Substitutions in an antibody Fv against an AsnC/Lrp ligand-binding domain

The surface this antibody covers is made of a helix, the strand beside it and nearby loops. The helix is hydrophobic toward one end and polar toward the other, while the strand offers both side chains to pack against and backbone for hydrogen bonds. The target is a transcription regulator AsnC/Lrp ligand binding domain-containing protein from Raineyella, possibly just one domain of it. All structures and outcomes here are predicted, not measured.

Target sequence: MVGTAEAGATQVAAAQVEAYVLVQTEVGRSEEVTAAIRSIAGVVHADGVTGPYDVIVRAHATDMMALGRLIRAVQEVDGIARTVTCPVMAE

Starting Fv: VH: QVQLVQSGAEVKKPGASVKVSCKAFGYTFTDYDIHWVRQAPGQGLEWVGWIFIGKGRKNYAQKFQGRVTMTRDTSISTAYMELSRLRSDDTAVYYCARFDNIFDNLDIWGQGTMVTVSS VL: DIQMTQSPSSVSASVGDRVTIACRASESVLFFLNWYQQRPGKAPQLLIYAAKILHSGVPSRFSGSGSGTDFTLTINSLQPEDFATYYCQQSFLTPLTFGGGTKLEIK

In silico complex, binder last:
Amino acid sequence: MVGTAEAGATQVAAAQVEAYVLVQTEVGRSEEVTAAIRSIAGVVHADGVTGPYDVIVRAHATDMMALGRLIRAVQEVDGIARTVTCPVMAE
Amino acid sequence: QVQLVQSGAEVKKPGASVKVSCKAFGYTFTDYDIHWVRQAPGQGLEWVGWIFIGKGRKNYAQKFQGRVTMTRDTSISTAYMELSRLRSDDTAVYYCARFDNIFDNLDIWGQGTMVTVSS
Amino acid sequence: DIQMTQSPSSVSASVGDRVTIACRASESVLFFLNWYQQRPGKAPQLLIYAAKILHSGVPSRFSGSGSGTDFTLTINSLQPEDFATYYCQQSFLTPLTFGGGTKLEIK
């Protein structure tokens, strides 16, 4: 089972993927949303920013499938209006 | 093997409503979102809106706000788009498409559902 | 809303030709720009995403370039199956918006 191999039984089975997630929040909710995002496993940093988006999230996962689930966990945080994902390219 | 299968063509009169279904096969339905895009005969593509499959949150293009409702039933891996108060310029092929939230694109499209609104 | 403008609206070309299609956004969409191919009577299919990355199974004769507001789709050595309409689409901000399309006719 590829998904369970992420437990570190063998280094060959594990891969790490990264992404930045741009988050727009409901008006006045960016501080609480940032705090909630920071509690999600795999989130490295979450920072409030200026521009058309309110929060930038840096995240890690063991593979693309796990990354997708992490992004969806971010999307489920109350107070989020939209997200856009920037996968980090390898090499 | 990954595919979206839509309900069949509909013929409606002005003022009626239509509900189009979009059933997902070959992937975990809750891992992706569904967007709806329409194409009037001989015309380009027009985004109608989308639904977050997990939480059910929706976002509609302004021109459809108040007339469109997007829902889903995760137990049968099916998304729905209902458009009410139909008029002749709603005649179009309606597509559902899977949105890849990692790469931000519409990577799998349904076959389309022709909705004809005629007097 | 971000308007996407494609040019030309149509082009006729021969098998083996190189064809270039332009797409311009009314404001920056960074690299959040996709290209779709629609064959007559069929649903659109993803061709290129993130401005320049080929979707799985897309022939290498297709390439994309650009960022910000100006983007280009290039087809090298045109094949008969490339007869289709091509759409650009931005996914940076909602509403998602498409270009008006470019119809490619094979002579």

Numbering is sequential along each chain and follows no antibody scheme. Antibody residues are marked VH or VL.

At the start, VH Thr30 and VH Asp33 engage target Arg72, VH Lys55 reaches target Glu76 and Asp78, and VH Arg57 hydrogen-bonds to the backbone of target Gln75 and Ile80. CDR-H3, from VH Asn101 to VH Asp104, spans helix and strand. VL Phe32 rests on target Val84 and Cys86, and VL Phe92 and VL Leu93 meet target Tyr53. Each trial is made from, and compared with, the best design so far, called the baseline.

Trial 1 makes VL Ser91→Val in CDR-L3, and the result is superior by the score. Serine only grazes target Val84, whereas valine forms a backbone hydrogen bond to target Arg82. Valine's side chain cannot hydrogen-bond, so its branched shape may help by settling the loop's backbone in a useful position. The substitution enters the baseline.

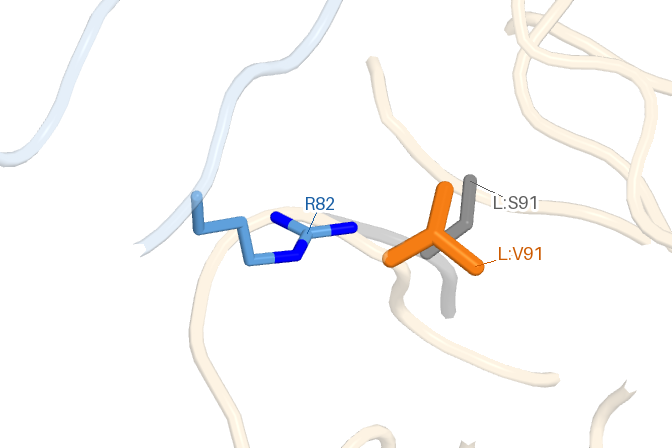
VL Ser91→Val beside target Arg82, with the old side chain gray, the new one orange and the target blue. Only one of the repeated predictions is pictured each time, with dashes for its possible hydrogen bonds; some don't hold up in repeat predictions, and the text doesn't count them.

Trial 2 combines VH Tyr32→Asp, VH Asp33→Trp, VH Arg57→Gln and VL Leu93→Phe, and is predicted to weaken binding greatly. In the baseline, the two CDR-H1 residues have little or no steady contact, VH Arg57 holds the target backbone, and VL Leu93 lies against target Pro52 and Tyr53. The variant cannot be placed reliably on the target, so its contacts are unknown and no single substitution can be blamed. The baseline stands.

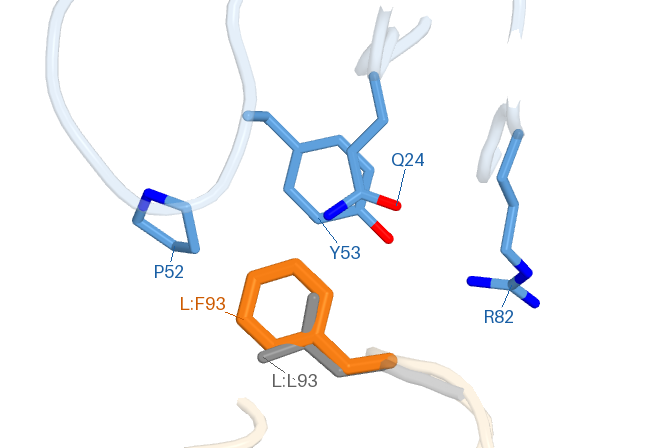
VL Leu93→Phe, with the variant laid onto the earlier pose, near target Gln24, Pro52, Tyr53 and Arg82.

In trial 3, VH Asp104→Asn in CDR-H3 leaves predicted affinity about the same. Asparagine keeps the packing against target Val84 and the hydrogen bond to the backbone of target Thr85, though it no longer packs against that threonine. This suggests that a small polar group suffices, with or without a charge. Aspartate stays.

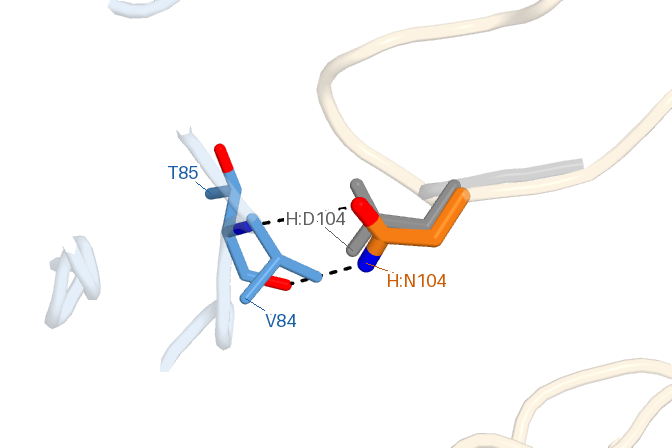
VH Asp104→Asn beside target Val84 and Thr85.

Trial 4 brings together VH Arg57→Lys, VH Phe103→Tyr, VL Phe32→Ala and VL Ile53→Thr, and is far inferior by the score. No dependable bound arrangement emerges. Alanine removes a ring that covers target Val84 and Cys86, tyrosine adds a hydroxyl to one that meets target Met64 and Pro87, and lysine lacks arginine's broad hydrogen-bonding head. VL Ile53 has no steady contact to lose. The effects cannot be separated, and the set is dropped.

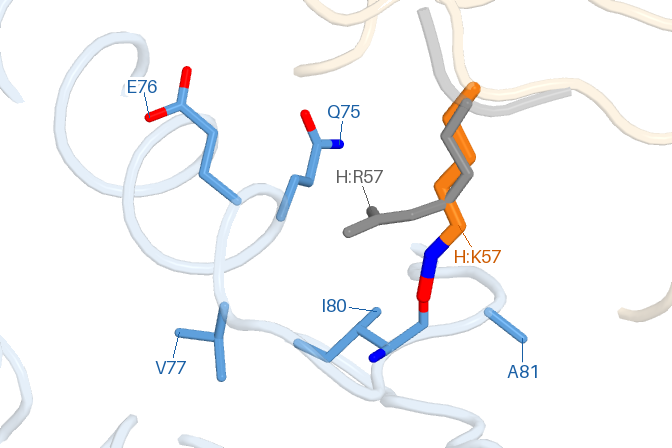
VH Arg57→Lys near target Gln75, Glu76, Val77, Ile80 and Ala81.

Trial 5 makes VH Arg57→Tyr alone in CDR-H2, which is expected to reduce affinity sharply. Arginine bonds to the backbone of target Gln75 and Ile80 and also leans on Ile80. The tyrosine variant has no trustworthy placement, so a poor fit of the rigid ring is only a possibility. Arginine remains.

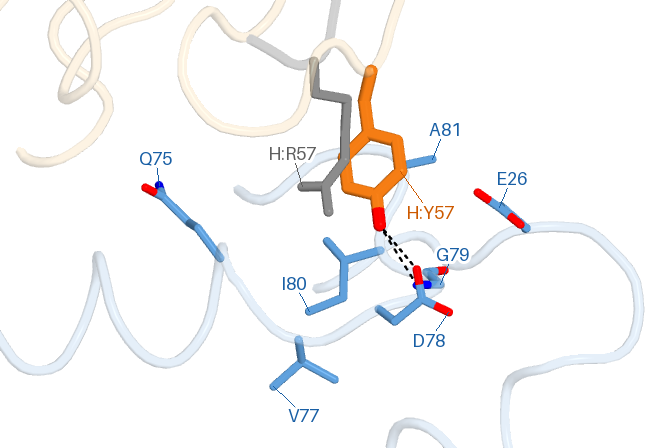
VH Arg57→Tyr near target Glu26, Gln75, Asp78, Ile80 and Ala81.

With VH Arg57→Ala, trial 6 is inferior by the score. Alanine makes no lasting contact, giving up arginine's hydrogen bonds and its packing against target Ile80 with nothing in return. The penalty is smaller than tyrosine's, which suggests that an ill-fitting side chain costs more here than a missing one. The baseline is unchanged.

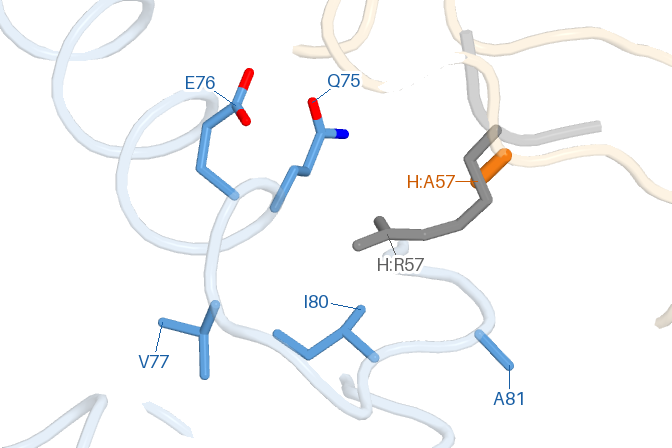
VH Arg57→Ala near target Gln75, Glu76, Val77, Ile80 and Ala81.

Trial 7, VH Asp31→His in CDR-H1, is predicted to strengthen binding. Aspartate hardly reaches target Arg72 despite its complementary charge, while histidine both hydrogen-bonds to it and packs against it. VH Ile102 also gains contact with target Ile71. A polar ring that reaches the arginine seems to be worth more than an opposite charge that falls short. Histidine is carried forward.

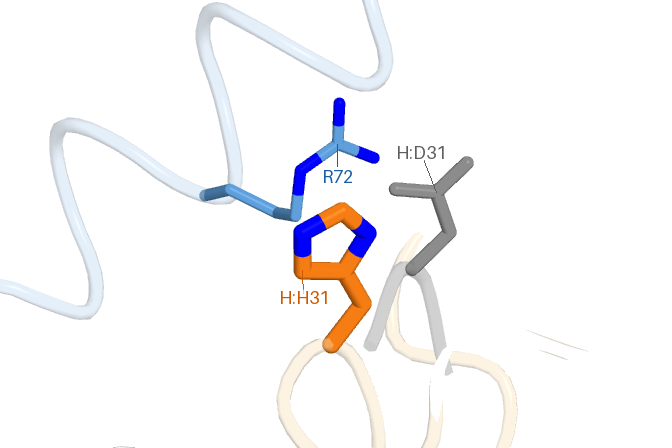
VH Asp31→His beside target Arg72.

Trial 8 introduces VH Gly54→Ser in CDR-H2 and is expected to enhance affinity. Glycine merely brushes target Glu76, but serine, small and polar, hydrogen-bonds to it. VH Phe52 now packs against the same glutamate, while VH Lys55 loses its salt bridge to target Asp78. The closer hold on the helix apparently outweighs that loss, and serine joins the baseline.

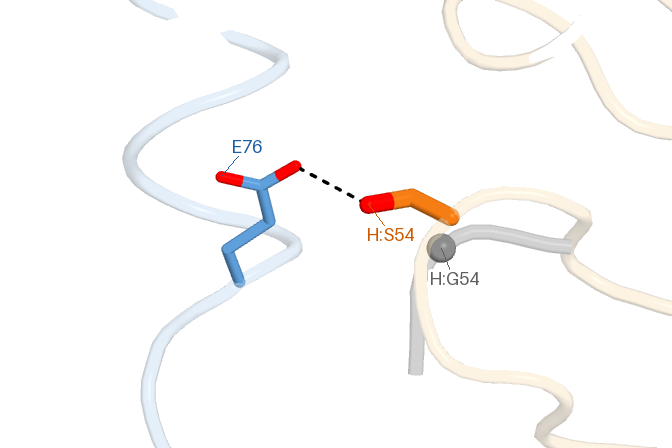
VH Gly54→Ser beside target Glu76.

Trial 9 combines VH Phe52→Met, VH Phe103→Ile, VL Phe31→Tyr and VL Ile53→Pro, giving a design far inferior by the score. Methionine preserves the packing against target Gln75 and Glu76, but isoleucine loses phenylalanine's contacts with target Met64 and Pro87. Tyrosine only skims target Cys86, where VL Phe31 packs, and proline scarcely reaches target Met89. VH Asn101 also loses its hydrogen bond to target Gln75. Reduced hydrophobic contact is a plausible cause, though no substitution is isolated. None is kept.

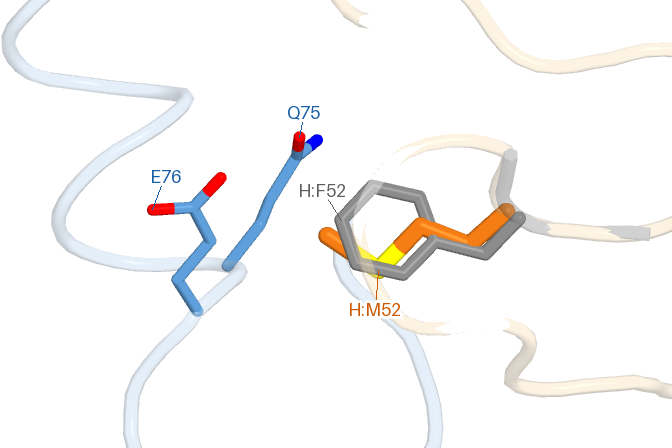
VH Phe52→Met beside target Gln75 and Glu76.

In trial 10, VH Ile102→Leu in CDR-H3 is predicted to strengthen binding. The side chain shifts along the helix, from target Gly68 and Ile71 to target Met64 and Leu67. Leucine has the same size but branches farther from the backbone, which may suit this hydrophobic patch. The gain comes even though VH Phe52 loses packing with target Glu76, and VL Phe92 with target Pro52. Leucine is adopted.

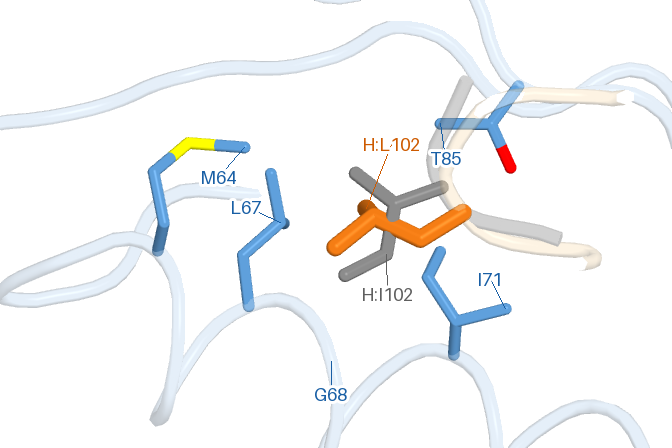
VH Ile102→Leu among target Met64, Leu67, Gly68, Ile71 and Thr85.

Trial 11 makes VH His31→Tyr, VH Arg57→Lys, VL Phe32→Leu and VL Thr94→Asp, which together are expected to reduce affinity. Tyrosine still packs against target Arg72, and leucine against target Val84 and Cys86. Lysine keeps the bond to the backbone of target Ile80 but not that to Gln75. Aspartate gains a salt bridge with target Arg82, while VL Phe92 loses its backbone hydrogen bond to that arginine. The lost bonds may outweigh the new charge pair, but the cause is not isolated. The baseline holds.

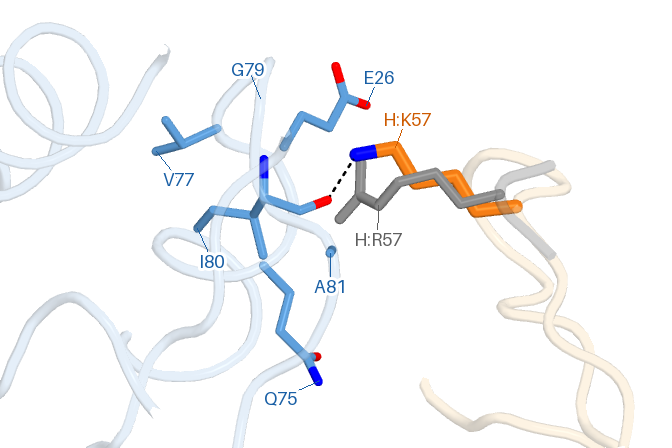
VH Arg57→Lys near target Glu26, Gln75, Val77, Ile80 and Ala81.

Trial 12, VL Thr94→Tyr in CDR-L3, is predicted to weaken binding greatly. Threonine has only a glancing contact with target Arg82, whereas tyrosine packs against it, and packing increases elsewhere too. However, the backbone hydrogen bond from VL Phe92 to target Arg82 disappears again. The ring may disturb how the arginine sits against the loop, and added contact does not compensate. Threonine stays.

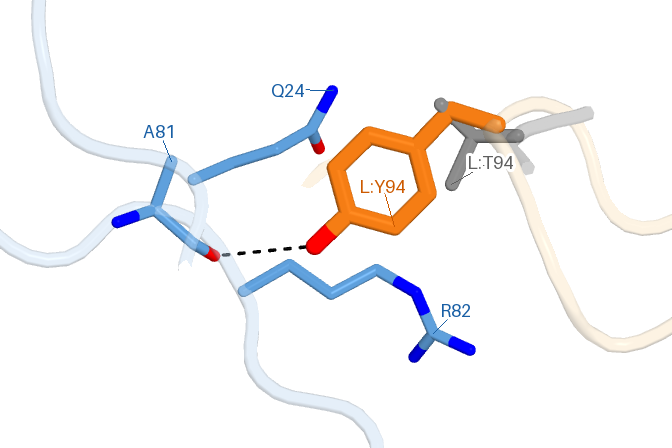
VL Thr94→Tyr near target Gln24, Ala81 and Arg82.

Trial 13 combines VH Phe52→Arg, VH Arg57→Leu, VL Leu30→Met and VL Phe32→Leu, and is superior by the score. VH Arg52 packs against target Gln75, as phenylalanine does. VH Leu57 gives up the bonds to the target backbone and rests on target Ala81. VL Met30 comes lightly into contact with target Leu22 and Cys86, and VL Leu32 keeps target Val84 but loses Cys86. Elsewhere, VH Leu102 gains packing with target Gly68, and VL Phe92 regains target Pro52. No one substitution can take the credit, but arginine at VH 57 is evidently replaceable in this setting. All four enter the baseline.

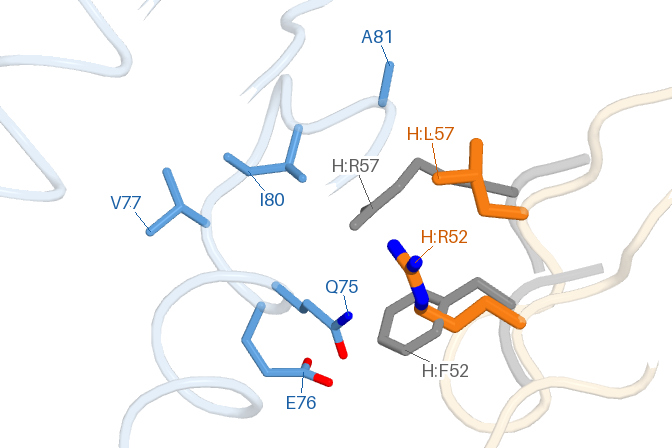
VH Arg57→Leu and VH Phe52→Arg near target Gln75, Glu76, Ile80 and Ala81.

Trial 14 makes VL Phe92→Tyr in CDR-L3 and is about level by the score. The backbone hydrogen bonds to target Tyr53 and Arg82 persist, as does the packing against Tyr53, while contact with target Pro52 is lost. The added hydroxyl appears to offer nothing, and phenylalanine is retained.

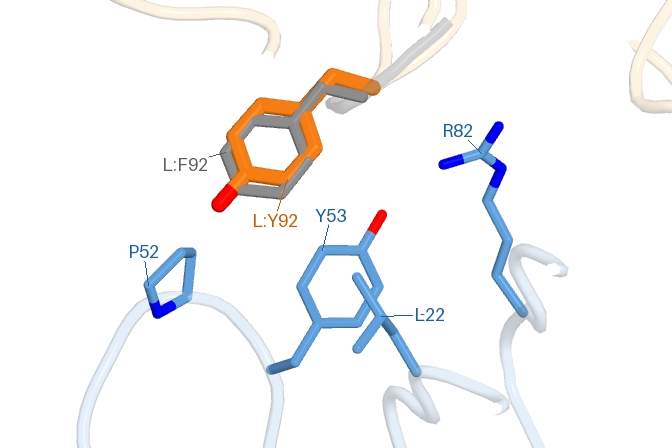
VL Phe92→Tyr among target Leu22, Pro52, Tyr53 and Arg82.

In trial 15, VL Thr94→Trp is expected to reduce affinity severely. Tryptophan packs against target Ala81 and Arg82, where threonine makes little contact, and VL Phe31 gains packing with target Cys86. These contacts do not explain the result. Taken with trial 12, it suggests that this position tolerates large rings poorly. The substitution is discarded.

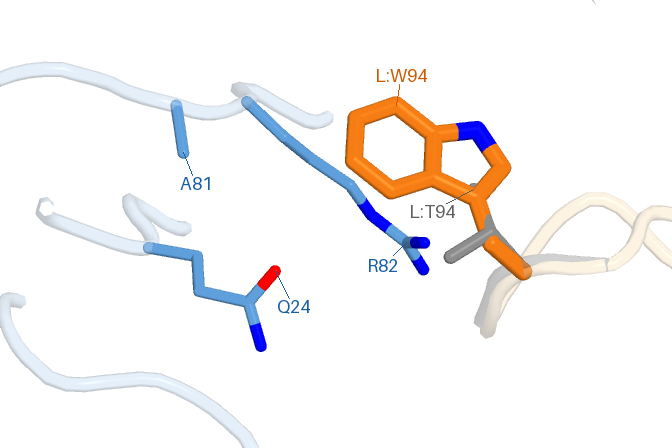
VL Thr94→Trp near target Gln24, Ala81 and Arg82.

Trial 16, VH Leu57→Val, leaves predicted binding essentially unchanged. Valine rests on target Ala81 just as leucine does, although VL Phe92 loses contact with target Pro52. Either aliphatic side chain seems able to cover this small hydrophobic spot. Leucine remains in the baseline.

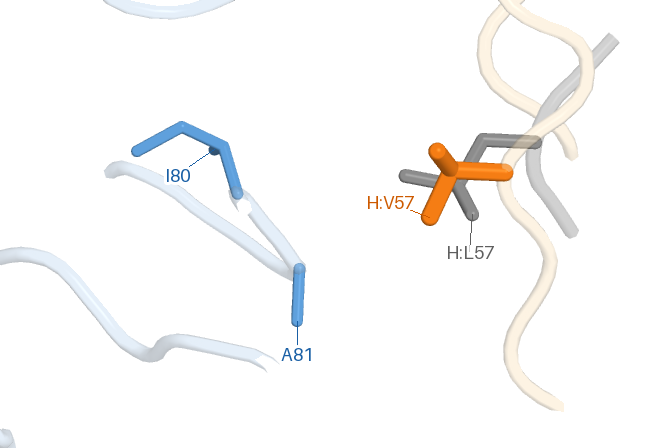
VH Leu57→Val beside target Ile80 and Ala81.

Trial 17 makes VH His31→Gly and is predicted to weaken binding. In this baseline histidine packs against target Arg72, and glycine, with no side chain, barely reaches it. As in trial 7, the position seems to reward a side chain that can lie against the arginine. Histidine is kept.

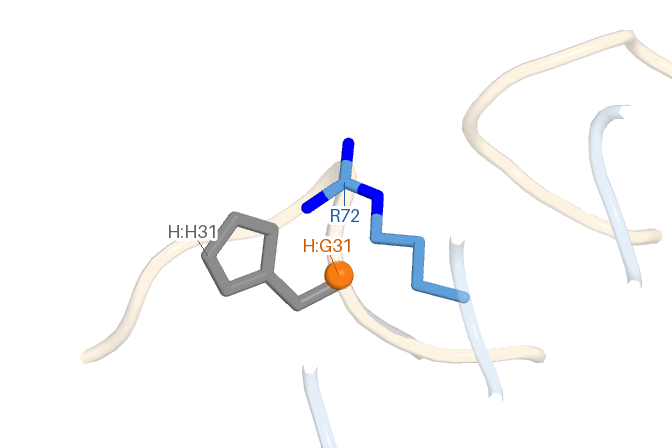
VH His31→Gly beside target Arg72.

With VH Trp50→Glu in CDR-H2, trial 18 roughly ties the baseline by the score. Tryptophan only grazes target Ala81 and Arg82, while glutamate forms a salt bridge with the arginine. Meanwhile VL Val91 and VL Phe92 lose their backbone hydrogen bonds to target Arg82, VL Thr94 packs against it, and VH Leu57 leaves target Ala81. Gains and losses appear to cancel, and tryptophan stays.

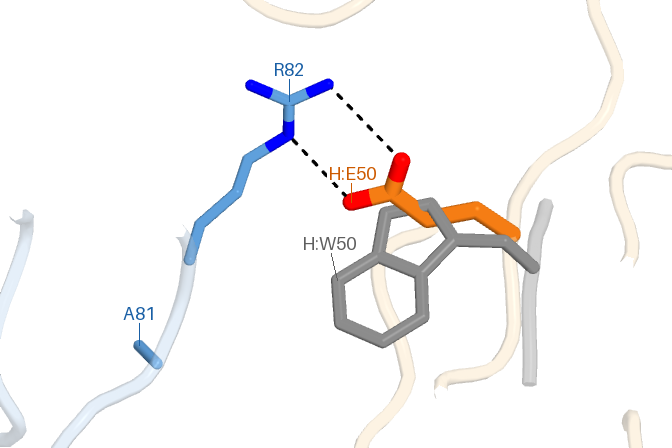
VH Trp50→Glu beside target Ala81 and Arg82.

The best design overall is the one from trial 13, which is far superior to the start by the score and has a confidently predicted interface. It carries Asp31→His, Phe52→Arg, Gly54→Ser, Arg57→Leu and Ile102→Leu in VH, and Leu30→Met, Phe32→Leu and Ser91→Val in VL.

Final Fv: VH: QVQLVQSGAEVKKPGASVKVSCKAFGYTFTHYDIHWVRQAPGQGLEWVGWIRISKGLKNYAQKFQGRVTMTRDTSISTAYMELSRLRSDDTAVYYCARFDNLFDNLDIWGQGTMVTVSS VL: DIQMTQSPSSVSASVGDRVTIACRASESVMFLLNWYQQRPGKAPQLLIYAAKILHSGVPSRFSGSGSGTDFTLTINSLQPEDFATYYCQQVFLTPLTFGGGTKLEIK

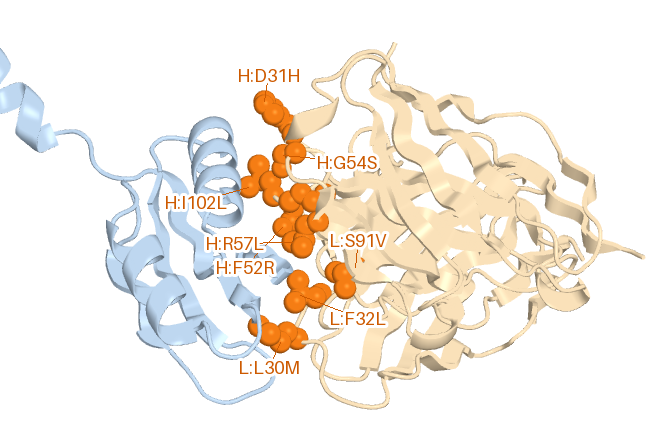
The whole final complex, with the target pale blue, the binder pale orange and the side chains that differ from the start as orange spheres.

Along the target helix, the predictions favor chemistry matched to each end. The polar end takes histidine at VH 31 against target Arg72 and serine at VH 54 bonded to target Glu76, with VH Lys55 alongside and VH Arg52 and VH Asn101 on target Gln75. The hydrophobic end, around target Met64 and Leu67, favors leucine over isoleucine at VH 102. Phenylalanine is the safer choice at VH 103, although its replacements are tested only in combinations.

Along the strand and loops, the predictions favor backbone hydrogen bonds supported by modest packing. That means aspartate or asparagine at VH 104 for target Thr85, valine at VL 91 for target Arg82, and phenylalanine or tyrosine at VL 92, beside VL Leu93, for target Tyr53. VL Leu32 supplies hydrophobic cover for target Val84. In the final setting, leucine or valine serves at VH 57 against target Ala81.

The predictions disfavor large rings at VL 94, tyrosine or alanine in place of VH Arg57, and glycine at VH 31. They also give no reason to add salt bridges to target Arg82, since both variants that gain one lose backbone hydrogen bonding between CDR-L3 and that arginine, and neither improves on its baseline.